# Tuning a nanobody against a GntR family regulator

Our target was a GntR family transcriptional regulator from Eubacteriales. The site combined its N-terminal loop with nearby helices and their connecting loops, a hydrophobic patch bordered by polar and charged side chains.

Target sequence: MFSIDFRNPKPIYEQLSDSIEKLAIKGILKPDEQLPSVRQLAMELSINPNTIQRAYTALESKGITYSVKGRGSFICPNCKDAINNRLENIKNEIQKLVYEARDIGATDDLISSWIK

Starting nanobody: QVQLQESGGGLVAAGGSLRLSCAASGNISRVYRRGWYRQAPGKERELVASISRGSRTYYADSVKGRFTISRDNAKNTVYLAMASLKPEDTAVYYCAASQQYVLKPSLITEETFDYWGQGTQVTVSS

Structure prediction before any mutation:
């Protein structure tokens, strides 16, 4: 389950795809489980069907879901590669922020204290 | 913020019918699901029925075929029509509303619902 925040600068399609990805990674959405149709989800959320389609396309390109023609979108049985790729990107962003902190004078001890 | 007010509870004979109403006010534009819970004496609160913005419904097995949840968007009101009432249906009935979207009904828990009414007593006499 999830909420859409219209005040958030993050695009709605990205909020939606990130929420579904998180549910799949946690195992709450099971392998081969079918997602709601684009039409049904657009109606439930009162948002443009094109936004839902964009979110589903993003999920497929990330390897979280697969499509079956005429049947819809389904959770991939093995999201491990998608998880690993996501973690690698997160690592790179953390490293960039650590560089910025060091540049303005943060010590390694200070930076380490922020974790937990 | 969302305020919920139940009405329509009361005493009814077994086999009878009753319709509960739940009026909502406040910021309802992001309410994605509304539901009814009940709590019998000495029992845990249980989900009875829910309805999504898109009119998708869920019913507990114990009420399936006897209870009907519906809504009137013009009045911001959700109804629970209860038919063929049994003494086991005796409980305080609470309406609830969620600002969280639920992809499938099996994921619904008490924590799904952000807002709760005060409750209305339904008593079914044998």
């Amino acid at each position: 389950m999830f909420s859409i925040d219209f005040r958030n600068p993050k695009p709605i399609y990205e909020q939606l795809s990130d929420s579904i990805e998180k549910l799949a990674i946690k195992g709450i959405l099971k392998p081969d489980e079918q997602l709601p149709s684009v039409r049904q989800l657009a109606m439930e959320l009162s948002i443009n069907p094109n936004t839902i389609q964009r979110a589903y396309t993003a999920l497929e390109s990330k390897g979280i879901t697969y499509s079956v023609k005429g049947r819809g979108s389904f959770i991939c049985p093995n999201c491990k590669d998608a998880i690993n790729n996501r973690l690698e990107n997160i690592k790179n962003e953390i490293q960039k922020l650590v560089y910025e902190a060091r540049d303005i004078g943060a010590t390694d001890d200070l930076i380490s204290s922020w974790i937990k | 913020q969302v305020q919920l007010q139940e009405s329509g509870g009361g005493l009814v004979a077994a086999g009878g019918s009753l319709r509960l109403s739940c009026a909502a006010s406040g910021n309802i534009s992001r309410v994605y699901r509304r539901g009814w819970y009940r709590q019998a004496p000495g029992k845990e609160r249980e989900l009875v029925a829910s309805i999504s913005r898109g009119s998708r419904t869920y019913y507990a097995d114990s009420v399936k075929g006897r209870f009907t949840i519906s809504r009137d968007n013009a009045k911001n009101t959700v109804y629970l029509a209860m038919a063929s009432l049994k003494p086991e249906d005796t409980a305080v009935y609470y309406c609830a509303a969620s600002q969280q979207y639920v992809l499938k009904p099996s994921l619904i828990t008490e924590e799904t619902f952000d807002y709760w009414g005060q409750g209305t007593q339904v008593t079914v006499s044998s």

All the structures and binding effects here were computed, and none was measured. Numbering runs sequentially along each chain, without an antibody scheme.

At the start, the nanobody's CDR3 laid Y101 and L103 on the patch, CDR1 touched target F6 and L45, and CDR2 gathered around target E44. Each trial mutated the running best.

## Trial 1: Y32L/S52Y

In CDR1, Y32 rested on target L45, and in CDR2, S52 hydrogen-bonded to target E44. The predicted effect of replacing both was positive, and this became the running best.

L32 only grazed the target, while Y52 lay against target E44 and binder Y101 gained a hydrogen bond to it. That may have outweighed the backbone hydrogen bonds lost by binder G54 and Q99.

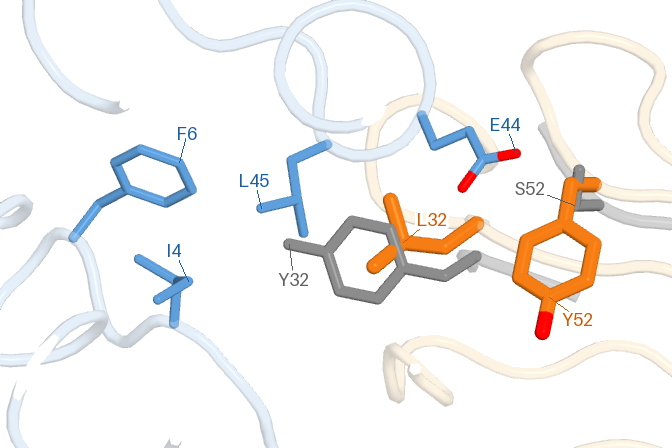
Y32L/S52Y near target I4, F6, E44 and L45, with old side chains gray, new ones orange and target residues blue. In every panel, a dashed line is a polar contact in that particular model; the discussion ignores those that don't recur across predictions.

## Trial 2: S55G/Q99L/Q100K

S55 in CDR2 had no lasting contact; in CDR3, Q99 brushed target S3 and Q100 leaned on target M1. The variant came out behind in the prediction.

K100 stayed on M1, L99 skimmed the N-terminal loop, and binder R53 lost its packing against target E44. Glycine may have loosened CDR2, though its effect was not isolated.

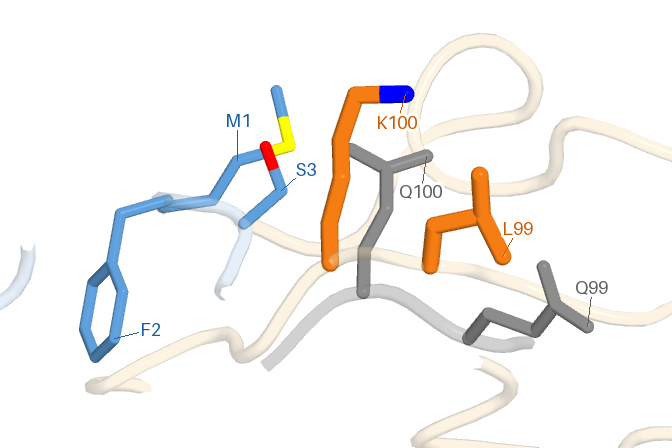
Q99L/Q100K beside target M1, F2 and S3.

## Trial 3: Q100K/L107M

These CDR3 residues touched target M1 and I28, respectively. The calculation disfavored the pair.

Both replacements kept the same partners, so the contacts left this loss unexplained.

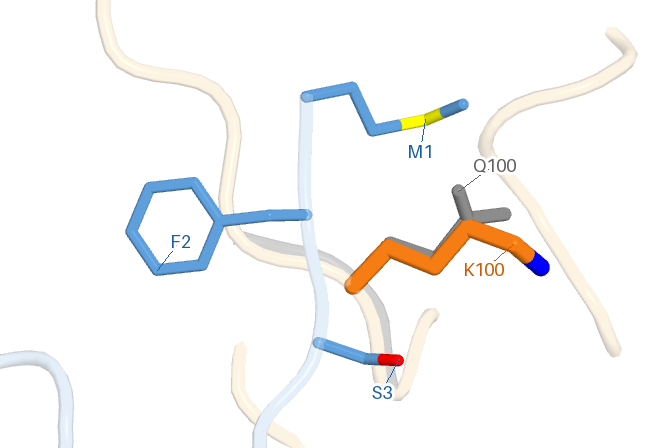
Q100K with target M1, F2 and S3.

## Trial 4: Y52V/Y101L/K104R

Y52 lay on target E44, and K104 formed a salt bridge with target E33. Y101 nestled among target F2, L41, E44 and L45, hydrogen-bonding to E44 and the F2 backbone. The predicted loss was large.

No reliable pose emerged. Leucine lacks tyrosine's ring and hydroxyl, a plausible cost at 101, but the other mutations could have contributed.

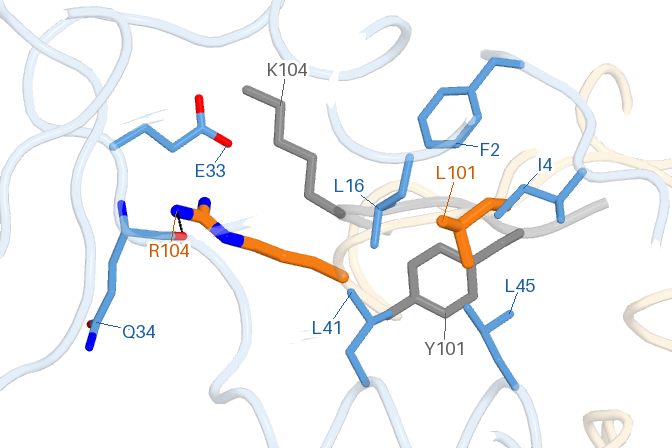
Y101L/K104R among target F2, E33, L41 and L45.

## Trial 5: R30Q/Y52F

R30 in CDR1 lay against target F6, and Y52 against target E44. The modelled interaction got weaker.

F52 kept its partner, while Q30 hydrogen-bonded to target D5. Binder R53 traded its hydrogen bond with target S46 for other contacts, and binder L107 left target I28. The rearrangement apparently cost more than it returned.

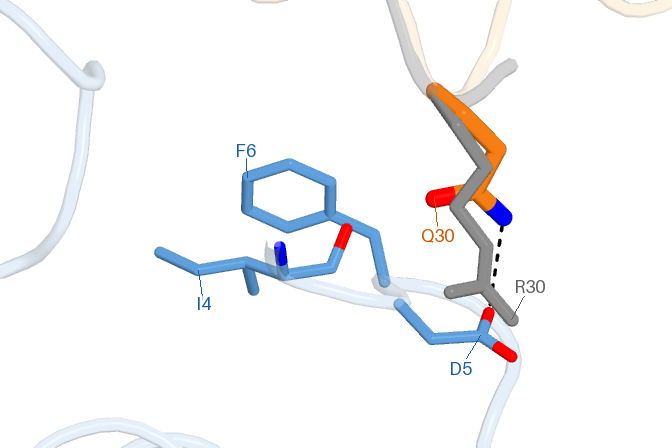
R30Q near target I4, D5 and F6, with the old binder laid onto the new pose.

## Trial 6: Y52D/R56K/L103Q

Y52 and R56 both met target E44, the arginine through a salt bridge, while L103 sat among target F2, L29 and P36. This combination came out far behind in the prediction.

The nanobody could not be placed with confidence. Aspartate may have repelled E44, and polar glutamine probably suited the hydrophobic patch poorly.

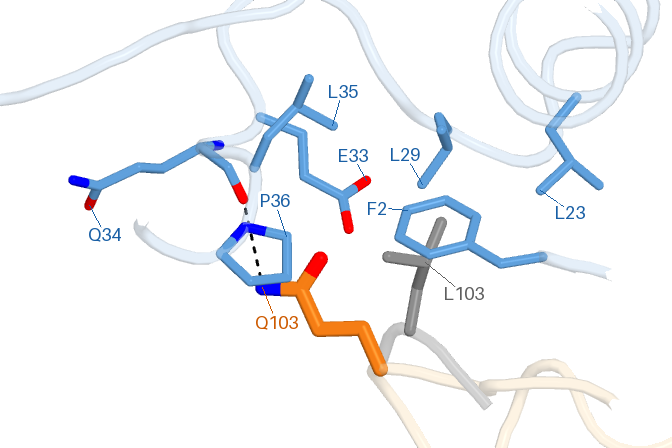
L103Q amid target F2, L23, L29 and P36.

## Trial 7: R30T/K104R

R30 covered target F6, and K104 paired with target E33. Here the predicted effect was negative.

R104 kept the salt bridge and added a hydrogen bond to the target's I28 backbone, while T30 moved to target D5. As in trial 5, binder R53 lost its bond to target S46 and binder L107 left I28, suggesting that shortening residue 30 shifted the wider interface.

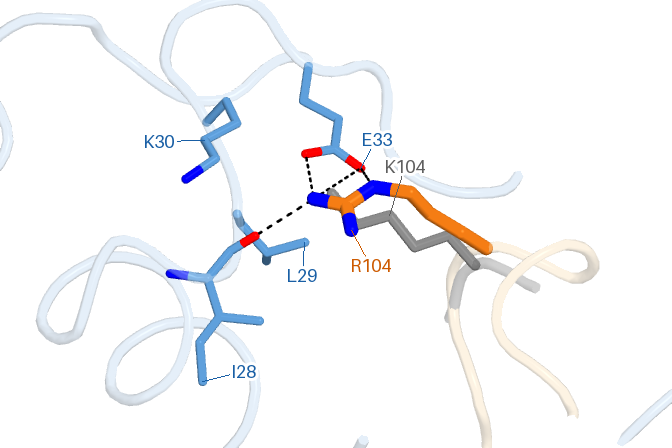
K104R beside target I28, L29, K30 and E33.

## Trial 8: Y101L/L103A

Together, Y101 and L103 covered target F2, L29, P36, L41 and L45. Shrinking both was strongly disfavored by the calculation.

There was no trustworthy pose to inspect, but the smaller side chains likely left the hydrophobic patch underfilled.

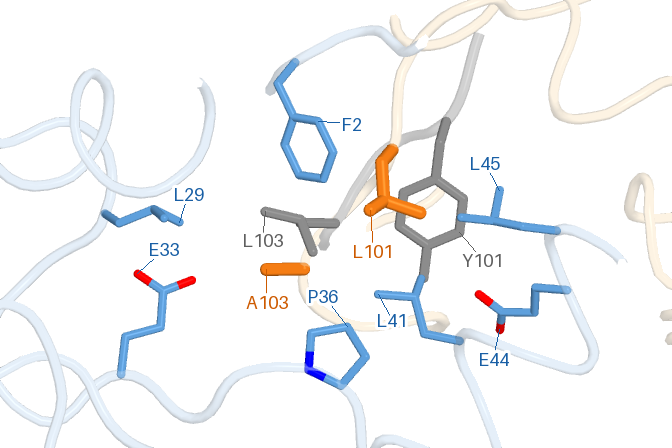
Y101L/L103A facing target F2, L29, P36, L41 and L45.

## Trial 9: L103F/K104H

L103 touched target F2, L29 and P36, next to K104's salt bridge with target E33. The result was a predicted loss.

F103 additionally reached target I20, L23 and L41, while H104 had a hydrogen bond in place of the salt bridge. So more contact did not ensure a better design. Perhaps the missing charge mattered more, or the ring crowded the patch.

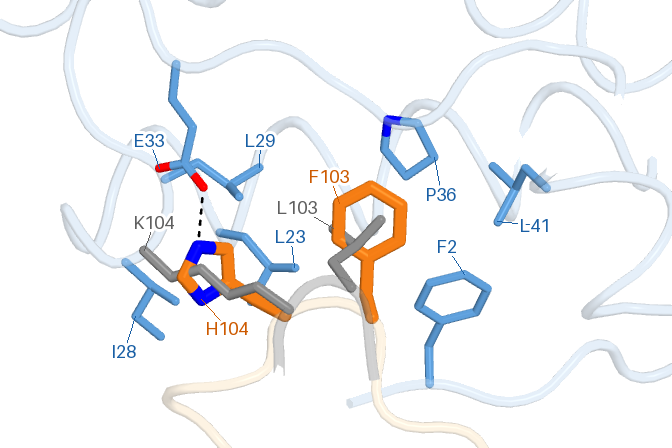
L103F/K104H with target F2, L23, L29, E33, P36 and L41.

## Trial 10: L32V/R53G

L32 lightly touched target E44 and L45; R53 leaned on E44 and hydrogen-bonded to target S46. The modelled interaction got much weaker.

The pose was uncertain. Glycine removed the whole side chain at 53 and may also have made CDR2 too flexible, although valine's share remained unknown.

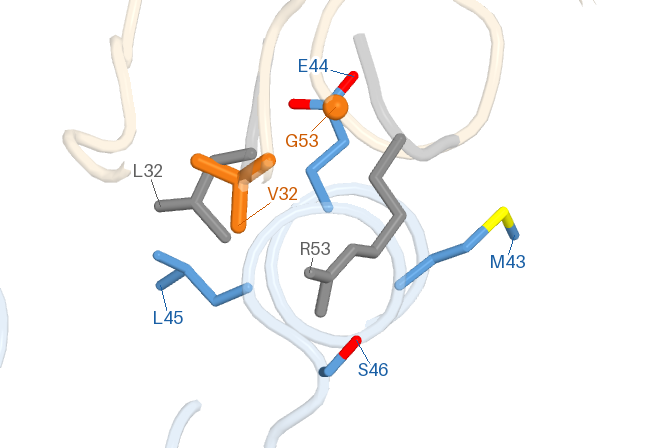
L32V/R53G near target M43, E44, L45 and S46, with the variant laid onto the earlier design's pose.

## Trial 11: Y101V/L103F

Y101 contacted target F2, L41, E44 and L45, and L103 covered neighboring L29 and P36. The predicted effect was strongly negative.

No dependable pose was found. Since F103 had allowed one in trial 9, suspicion fell on the short valine at 101.

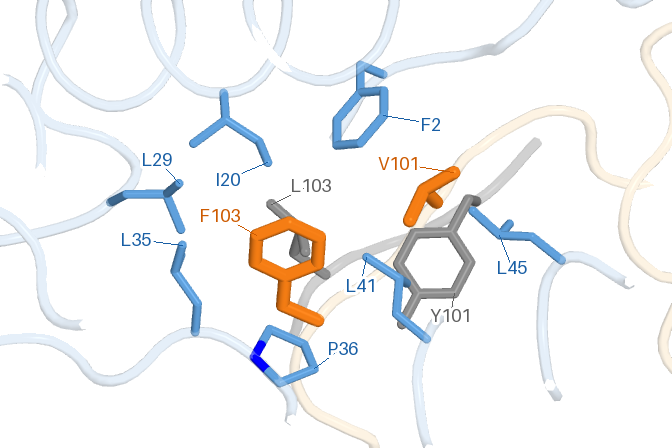
Y101V/L103F among target F2, L29, P36, L41 and L45.

## Trial 12: L32K/G54L

L32 grazed target E44 and L45, and G54 in CDR2 grazed target M43 and E44. The calculation heavily disfavored this variant.

Its placement was unresolved. Leucine may have lacked room where glycine had fitted, or lysine may have brought charge too near a hydrophobic surface.

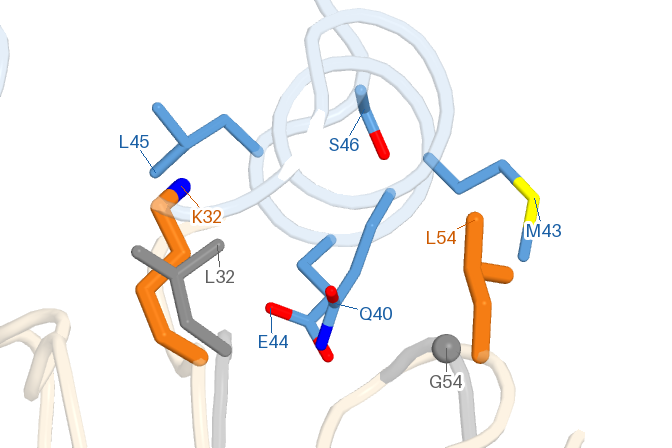
L32K/G54L beside target M43, E44, L45 and S46.

## Trial 13: R33T/Q100K

R33 in CDR1 had no persistent target contact, and Q100 still rested on target M1. The predicted gain was large, and both mutations joined Y32L/S52Y in the running best.

K100 now lay against target S3 and acidic D5, despite the like charge of target R7 nearby. Binder Y101 switched its backbone pairing from target F2 to I4. Binder L32 reached target F6 and Q99 hydrogen-bonded to R7, though R53 lost its bond to target S46.

Q100K had appeared in two losing variants, so T33, itself without steady contact, may have enabled this new alignment indirectly. Neither mutation was tested alone.

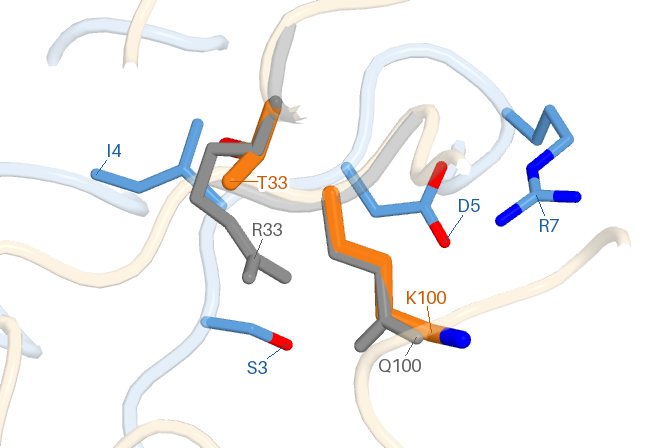
R33T/Q100K with target S3, I4, D5 and R7, the old binder laid onto the new pose.

## Trial 14: R30K/R56H

R30 lay on target F6 and hydrogen-bonded to the target's S46 backbone; R56 formed a salt bridge with target E44. The variant fell far behind in the prediction.

It yielded no convincing pose. Lysine retains charge but lacks arginine's flat hydrogen-bonding group, and histidine is shorter and mostly neutral, so either change could have released an anchor.

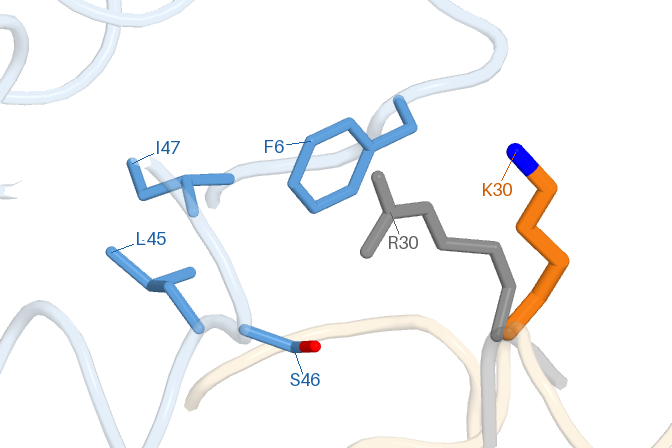
R30K near target F6, L45, S46 and I47, with the variant laid onto the earlier design's pose.

## Trial 15: R53Q/Q99L/S106E

R53 rested on target E44 and S46, Q99 hydrogen-bonded to target R7, and S106 in CDR3 had no stable partner. The modelled interaction got stronger, and all three mutations entered the running best.

Q53 stayed against E44 and restored the hydrogen bond to S46. L99 lay along R7, while E106 made no lasting contact. The restored bond offered one explanation, but no mutation could be credited individually.

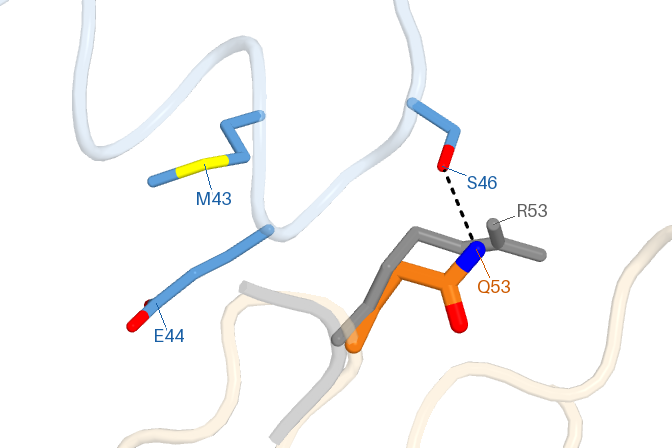
R53Q beside target M43, E44 and S46.

## Trial 16: R30Y/L103Y/D114Y

R30 held target F6 and the backbone of target L45 and S46. In CDR3, L103 touched target L23, L29 and P36, and D114 formed a salt bridge with target R7. Three tyrosines brought a large predicted loss, leaving the running best unchanged.

The pose was too uncertain to read. Losing the salt bridge, disturbing the backbone bonds or pushing a hydroxyl into the patch could each have been responsible.

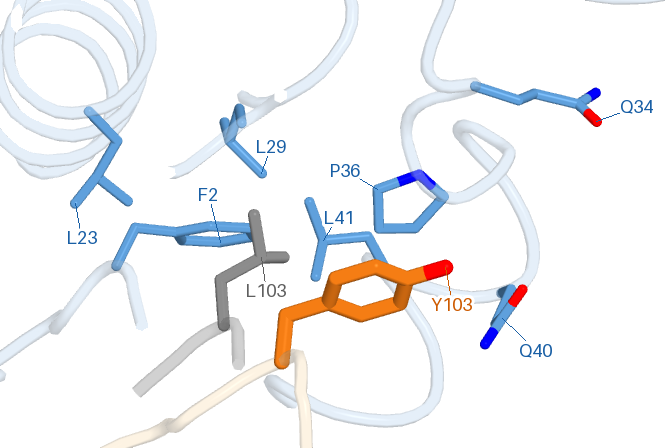
L103Y amid target F2, L23, L29, P36 and L41.

## The final design: Y32L/R33T/S52Y/R53Q/Q99L/Q100K/S106E

The overall best came from trial 15. It finished far ahead of the start in the prediction, with a confidently modelled interface.

Final sequence: QVQLQESGGGLVAAGGSLRLSCAASGNISRVLTRGWYRQAPGKERELVASIYQGSRTYYADSVKGRFTISRDNAKNTVYLAMASLKPEDTAVYYCAASLKYVLKPELITEETFDYWGQGTQVTVSS

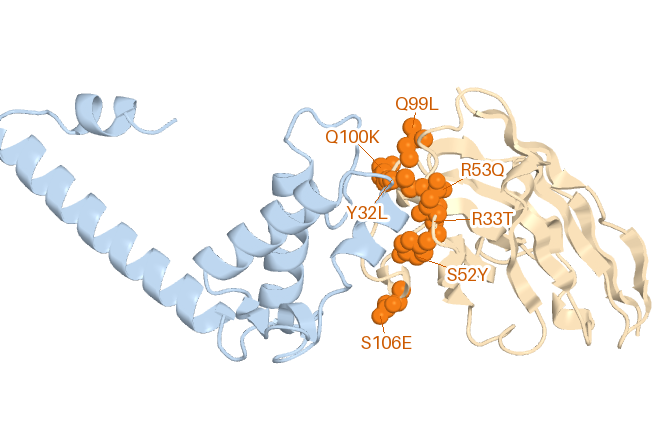
The whole final complex, with the target pale blue, the binder pale orange and side chains differing from the start as orange spheres.

## What this target wants from a binder

The predictions favored a hydrophobic center in CDR3: tyrosine at 101, pairing with the target's I4 backbone, covering L41 and L45 and hydrogen-bonding to E44, and leucine at 103 against target L23, L29 and P36.

Around that center, they favored complementary charges, with binder K104 facing target E33, R56 facing E44, and D114 facing R7. Arginine at 30 linked target F6 to the L45 and S46 backbone. The preferred combination also put binder L32 on target F6 and L45, Y52 and Q53 around target E44, and L99 and K100 along the N-terminal loop, accompanied by T33.

The calculation disfavored variants that shrank Y101, replaced R30, R56, L103 or K104, stripped the side chain from 53, or added bulk at 54. Because mutations always came in groups, these preferences were best supported in the combinations tried.